Mutating a nanobody against a Dermacoccus PqqD family protein

The nanobody covers a surface of its target, a PqqD family protein from Dermacoccus, where strands lie beside helices. Both offer aromatic rings and valines, and the helices add histidines. Several glutamates give this partly hydrophobic surface a negative charge.

Target sequence: MTWRIPGDVAVTYDETHERFWALRVGSREPHGLSVHGYVIWQAADGAASTEQVADRIAGEHEVDVTAVRCDVEAFVPHLLDVRLLDEVTA

Starting nanobody: EVQLVESGGGLVQPGRSLTLSCAASGSISRSSLMGWYRQAPGKQRELVAAIIRDQAFYADSVKGRFTISRDNAKNSIYLQMNSLRPEDTALYYCARIVLFRGSGKYWGQGTQVTVSS

In silico complex, binder last:
């Protein structure tokens, strides 16, 4: 099982509020993502676990994985719930 | 600490092209949000283009004319400005949002672009 970002999501950046707006085709409303949330979302594409997502972020940002683990574990379920991530069977 | 240094500004005629460069003093994660802003005299600073990972975002006024790019090997981002107009005249700033460690927004000192016949 892996996660993927659907191919039908449009993204805009609102620099005034430092926030991305993501709208999947067919959704009634866009979802707002902080820059932190956007990074977690992008790192989740192709990942099989929250641990893999946290490891990728920690390596890319040169921080200890413990600094990001809780945020990743809390946010990935939200991304699945709002359908900005899909589960794909291997 | 990250320092940003812009270069490549100058005086050019309308319709010509110019490439701006922004070199960072430290390593730049491809996951960092970086961008170009500009400020004309008497106006507020506005976003021109932003890049994070492989995604680029542009102000409507520059779409189709400007291209932002990143070279991780050189710790740099670039702004290719084509079909320049007098209204593109501004001080252009590079900016970076640092995440997860020492969060904040960092600005360069700017490079002047003047488009005049």
């Amino acid at each position: 099982m892996t996660w993927r970002i659907p191919g039908d999501v449009a993204v805009t950046y609102d620099e005034t509020h430092e926030r991305f707006w993501a709208l999947r085709v067919g959704s009634r409303e866009p979802h707002g993502l902080s820059v932190h949330g956007y990074v977690i979302w992008q790192a989740a594409d192709g990942a099989a676990s929250t641990e893999q997502v946290a490891d990728r972020i920690a390596g890319e940002h040169e921080v200890d994985v413990t600094a990001v683990r809780c945020d990743v574990e809390a946010f990935v379920p939200h991304l699945l719930d709002v359908r900005l991530l899909d589960e794909v069977t291997a | 600490e990250v320092q940003l240094v812009e270069s490549g500004g100058g005086l050019v005629q309308p319709g010509r092209s110019l490439t701006l460069s922004c070199a960072a003093s430290g390593s730049i994660s491809r996951s960092s949000l970086m961008g170009w802003y500009r400020q004309a005299p008497g106006k507020q600073r506005e976003l021109v283009a932003a890049i994070i990972r492989d995604q680029a975002f542009y102000a409507d006024s520059v779409k189709g004319r400007f291209t932002i790019s990143r070279d991780n090997a050189k710790n740099s981002i670039y702004l290719q400005m084509n079909s320049l107009r007098p209204e593109d005249t501004a001080l252009y700033y590079c900016a970076r949002i640092v995440l997860f460690r020492g969060s904040g927004k960092y600005w360069g000192q700017g490079t002047q672009v003047t488009v005049s016949s």

At the outset, binder Leu33, Ile52 and Phe57 meet the target's strands and a neighboring helix, while binder Leu99 and Phe100 in CDR3 lie against the helices. All structures here are predicted, and every binding outcome is computed from them rather than measured. Each variant mutates the nanobody and is compared with the working design, meaning the best design so far.

1. The first variant combines I52W, R53E and F57I in CDR2. Ile52 touches target Phe20 and Tyr38, Arg53 meets target Gln42 and forms a salt bridge with Glu60, and Phe57 covers target Val11, Thr12, Tyr13 and Phe20. Predicted binding is much weaker. No reliable pose emerges, though placing a negative charge near target Glu60 is one plausible cause.

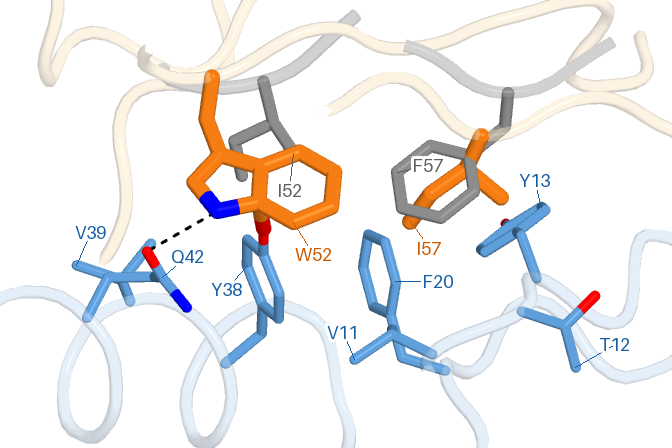
F57I and I52W near target Tyr13, Phe20 and Tyr38, with old side chains in gray, new ones in orange and target residues in blue. Only one of the repeated predictions is pictured each time, with dashes for its possible hydrogen bonds; the description keeps to bonds found in a majority of the models.

2. S29Q, R101H and K105N alter polar contacts. Ser29 hydrogen-bonds to the backbone of target Glu60, Arg101 engages target Glu62 and Val63, and Lys105 pairs with target Glu18. The predicted effect is strongly negative, and the nanobody's placement is uncertain. Giving up positive charges that formed salt bridges may be costly on this acidic surface.

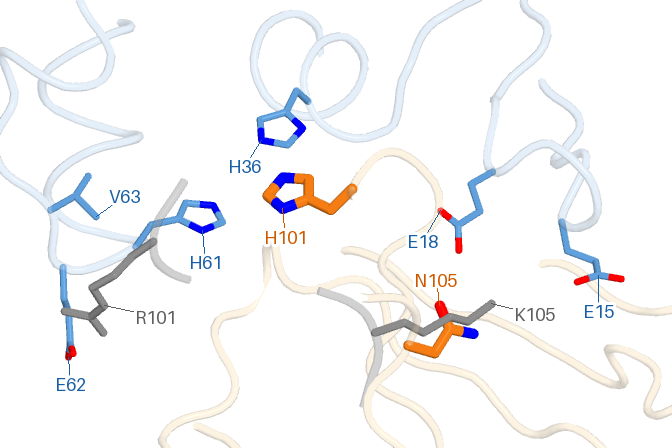
R101H and K105N, overlaid on the earlier pose, near target Glu18, Glu62 and Val63.

3. S29T adds a methyl group to the CDR1 serine that bonds to the backbone of target Glu60. This variant underperforms in silico. Threonine keeps a hydroxyl, and without a dependable pose the loss goes unexplained. The starting nanobody remains the working design.

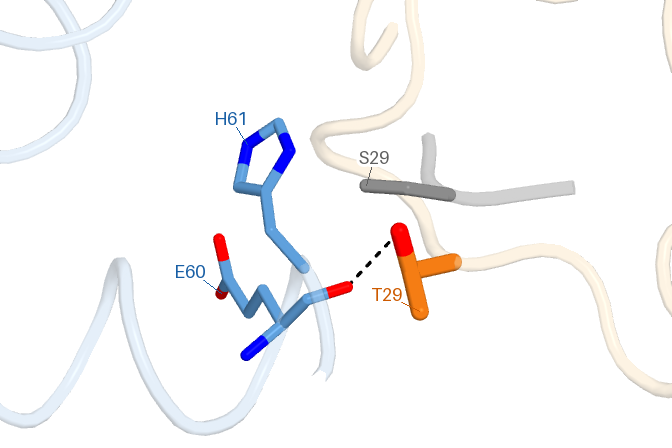
S29T beside target Glu60 and His61.

4. L33F replaces a CDR1 leucine that rests against target Tyr13 and Val35. Predicted binding is stronger, and the mutation joins the working design. Phe33 keeps both contacts and also reaches target Phe20. The larger, flat ring probably fills the hydrophobic space between strands and helix more completely.

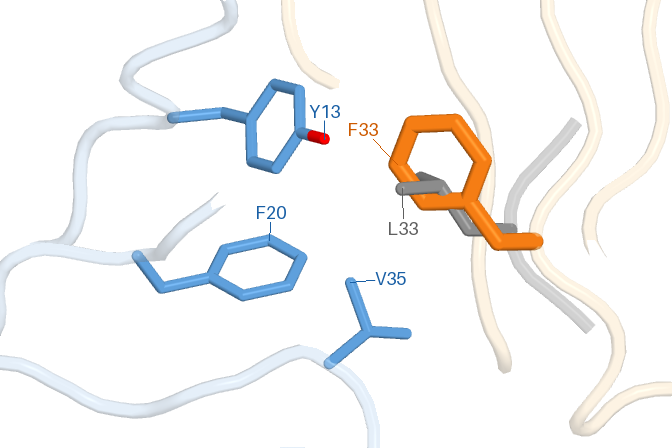
L33F among target Tyr13, Phe20 and Val35.

5. Q55F puts a ring in place of a CDR2 glutamine that only grazes target Tyr38 and Gln42. The mutation is predicted to be very harmful and is dropped. The modelled complex is too uncertain to show where the ring goes or why it hurts here.

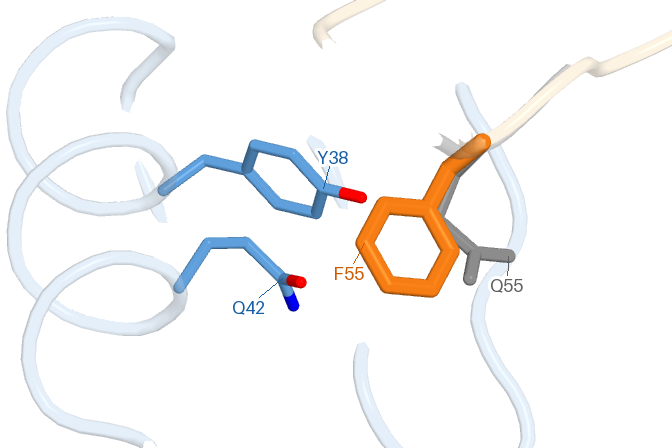
Q55F, overlaid on the earlier pose, near target Tyr38 and Gln42.

6. S32H and F57T change a CDR1 serine that brushes target His61 and the phenylalanine spread across the target's strands. The pair is predicted to destabilize the complex. His32 gains a hydrogen bond to the backbone of target Glu60, but Thr57 retains only target Tyr13. Among other shifts, binder Ser29 and Arg53 lose their bonds to that glutamate. The new contacts apparently fail to repay these losses.

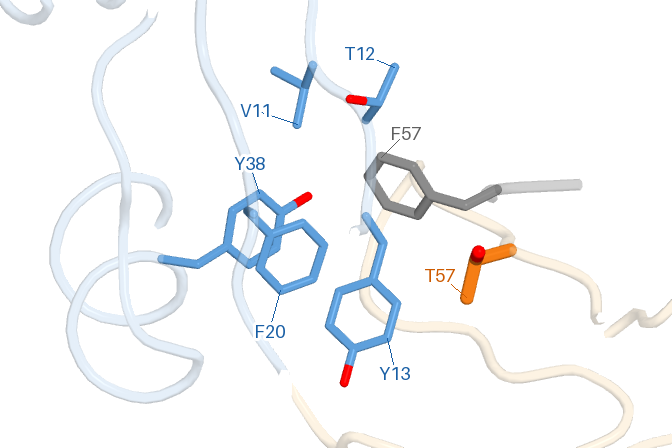
F57T beside target Val11, Thr12, Tyr13 and Phe20.

7. S31W and R53Q both involve partners of target Glu60. Ser31 hydrogen-bonds to it and touches target His61, while Arg53 supplies a salt bridge and touches target Gln42. The variant underperforms badly in silico, with no trustworthy pose. Tryptophan may be too bulky for the serine's place, and the lost charge could also contribute.

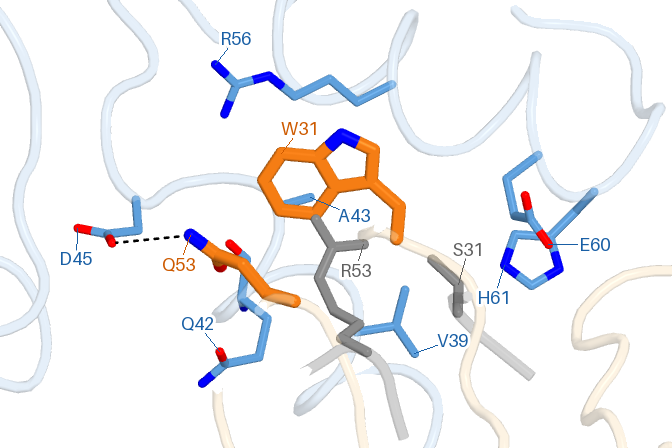
S31W and R53Q near target Val39, Gln42, Glu60 and His61.

8. S29G, R30S and F57L come together. In the working design, Ser29 bonds to the backbone of target Glu60, Arg30 forms a salt bridge with its side chain, and Phe57 lies on the target's strands. Predicted binding is far weaker, and the new contacts cannot be assigned. Removing polar links while shrinking the side chain over the strands may loosen two parts of the interface at once.

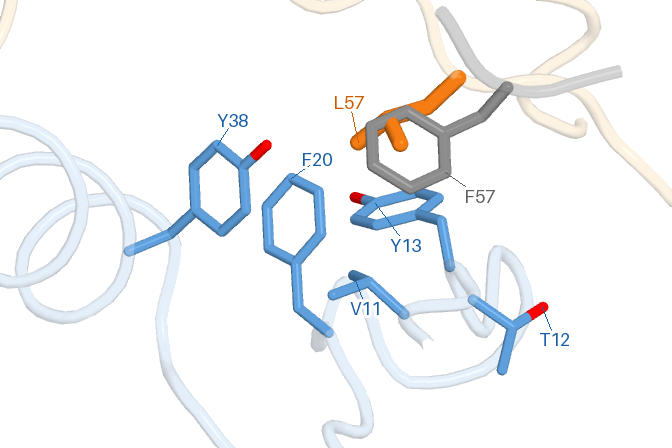
F57L next to target Val11, Thr12, Tyr13 and Phe20.

9. S29K, R30Y and R101Y replace the same CDR1 partners of target Glu60, along with the CDR3 arginine that bonds to the backbone of target Glu62 and touches Val63. The predicted effect is sharply negative. No pose is credible enough to interpret, but lysine and the bulky tyrosines may be unable to reproduce the original polar geometry.

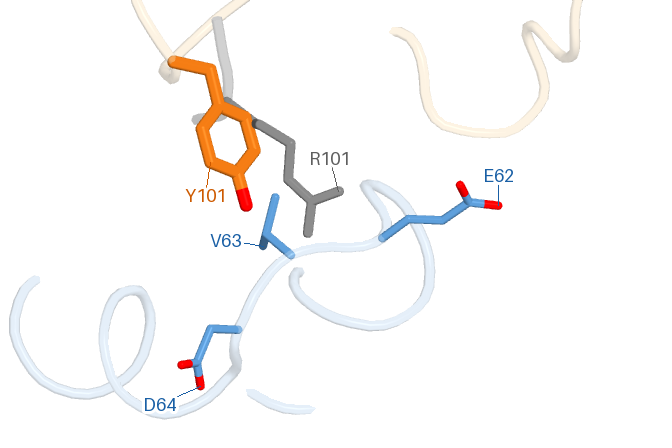
R101Y, overlaid on the earlier pose, near target Glu62, Val63 and Asp64.

10. Q55E and K105R change the glutamine skimming target Tyr38 and Gln42 and the CDR3 lysine paired with target Glu18. Together they are predicted to be very harmful, and the binding geometry is unresolved. Arginine preserves the positive charge but has a different shape, while glutamate brings negative charge toward an acidic target. Either could matter.

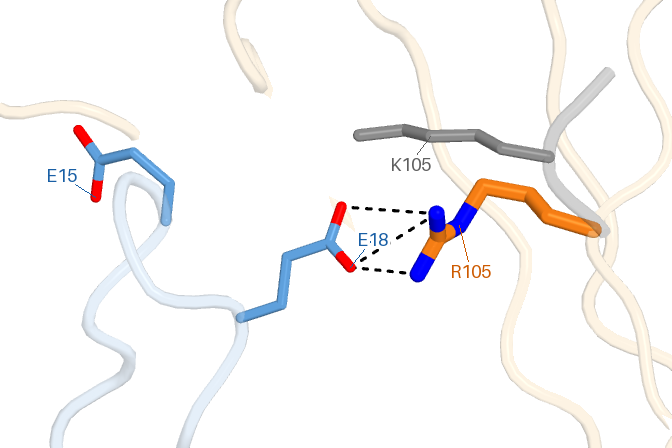
K105R near target Glu15 and Glu18.

11. F33L and Q55R replace the ring touching target Tyr13, Phe20 and Val35 and the glutamine lying loosely by target Tyr38 and Gln42. Predicted binding is weaker. Arg55 reaches target Val11, but Leu33 falls short of target Phe20. That lost contact is a likely cause, in keeping with variant 4. The working design still carries only L33F.

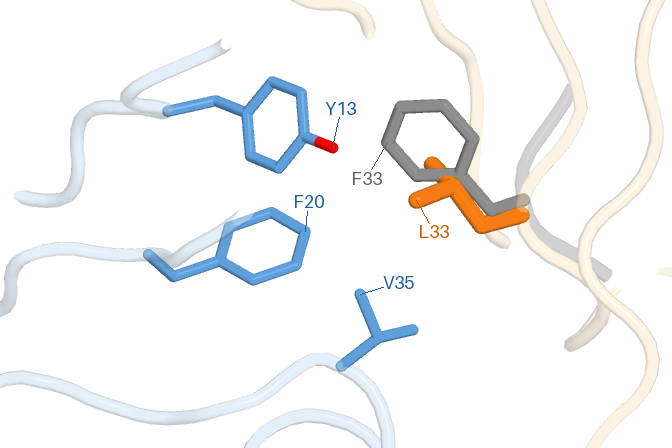
F33L among target Tyr13, Phe20 and Val35.

12. S29T, Q55F and I97L span all three CDRs. Ser29 bonds to the backbone of target Glu60, Gln55 grazes target Tyr38 and Gln42, and Ile97 scarcely reaches target Val35. The combination outperforms the working design in silico and replaces it. Thr29 keeps the hydrogen bond and also rests against target Glu60, and Leu97 settles onto target Val35. Phe55 covers target Val11, Thr12, Tyr13 and Phe20, while binder Phe57 trades target Phe20 for Glu15. Broader hydrophobic coverage may explain the gain. Yet S29T and Q55F were each predicted to be harmful alone, so their effects seem to depend on the surrounding sequence. I97L is not tested separately and cannot take sole credit.

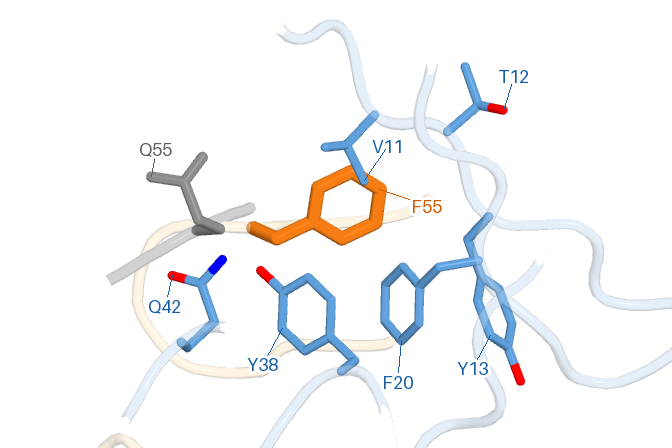
Q55F with target Val11, Thr12, Tyr13, Phe20 and Tyr38.

13. T29S, F55E and K105R alter the threonine on target Glu60, the ring now lying across the target's strands, and the lysine paired with target Glu18. They are predicted to destabilize the complex greatly, leaving no clear pose. A carboxylate probably suits the hydrophobic strand patch poorly. However, both variants with Glu55 also carry Arg105, so the two effects cannot be separated.

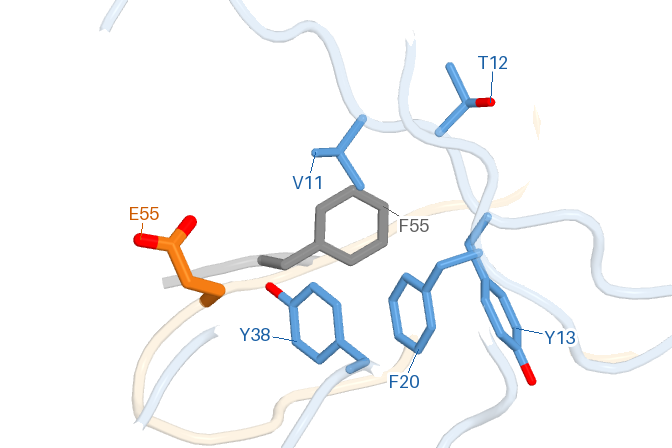
F55E beside target Val11, Thr12, Tyr13 and Phe20.

14. F33I swaps the ring contacting target Tyr13, Phe20 and Val35 for a branched aliphatic side chain. Predicted binding is much weaker, so Phe33 stays. Although the new contacts are uncertain, this single mutation isolates the position's importance. Isoleucine is shorter and branches close to the backbone, so it probably cannot span the same space.

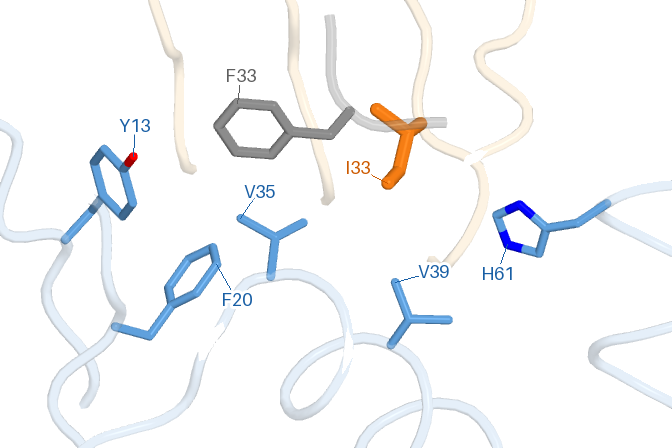
F33I near target Tyr13, Phe20 and Val35.

15. S32D and R53Y change a serine with no consistent target contact and an arginine that, in this working design, touches target Gln42 without its earlier salt bridge. The predicted effect is positive, and both mutations are carried forward. Tyr53 lies along target Tyr38, Val39 and Gln42, whereas Asp32 only brushes target His61. Binder Ser31 gains a hydrogen bond to that histidine while losing some packing against target Glu60. The tyrosine's wider contact with the helix is a plausible reason, though the aspartate may help by adjusting CDR1.

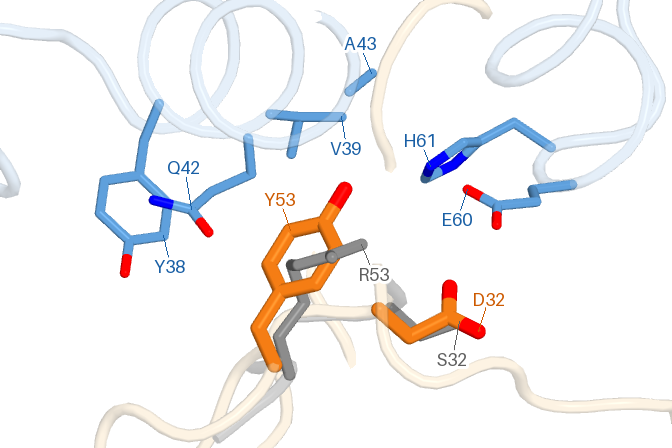
R53Y and S32D near target Tyr38, Val39, Gln42 and His61.

16. S31L, F33M and L99Y come together. Ser31 hydrogen-bonds to target Glu60 and His61, Phe33 touches target Tyr13, Phe20 and Val35, and Leu99 meets target Val35, His36 and His61. The variant underperforms by a wide margin in silico and is set aside. Leu31 rests on the helices without the hydrogen bonds, and Met33 misses target Phe20. Tyr99 bonds to target His61 and touches Val39 but leaves Val35 and His36. Binder Tyr53 and Phe100 also lose target Val39, suggesting that the larger side chains displace their neighbors.

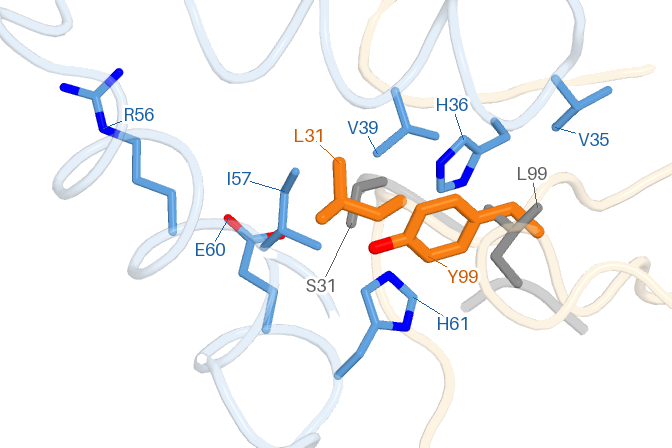
L99Y and S31L among target Val35, His36, Val39, Glu60 and His61.

The best design overall is variant 15, which carries S29T, S32D, L33F, R53Y, Q55F and I97L. Its modelled interface is confident, and its predicted binding is much stronger than that of the starting nanobody.

Final nanobody: EVQLVESGGGLVQPGRSLTLSCAASGSITRSDFMGWYRQAPGKQRELVAAIIYDFAFYADSVKGRFTISRDNAKNSIYLQMNSLRPEDTALYYCARLVLFRGSGKYWGQGTQVTVSS

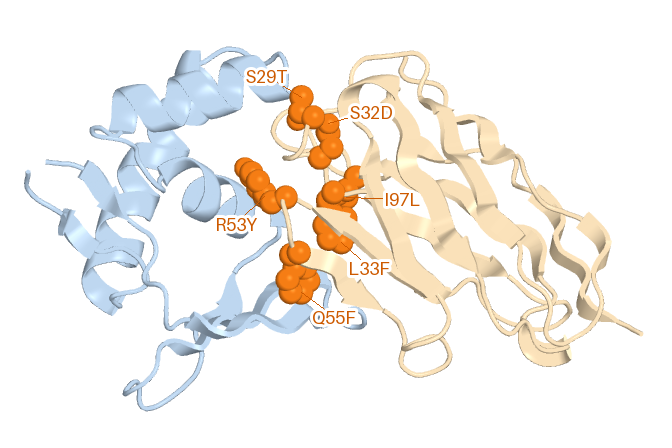
The final complex, with the target in pale blue, the binder in pale orange and side chains that differ from the start as orange spheres.

Against this target, the predictions favor broad aromatic coverage backed by well-placed polar contacts. The clearest preference is phenylalanine at binder position 33, bridging target Tyr13, Phe20 and Val35. Binder Phe55 and Phe57 cover the strands, Ile52 joins target Phe20 and Tyr38, and binder Tyr53, Leu97, Leu99 and Phe100 cover the helices. The residues at 53, 55 and 97 are supported only in combination, so they are best kept with the mutations that accompanied them.

Among polar contacts, the predictions favor a small hydrogen-bonding residue at binder position 31 for target Glu60 and His61, a hydroxyl at 29, and lysine at 105 for target Glu18, with the binder's arginines at 30 and 101 retained. They disfavor aliphatic replacements for Phe33. On the less direct evidence of combined mutations, they also disfavor removing the ring at 57, adding bulk at 31 or 99, and placing glutamate at 53 or 55.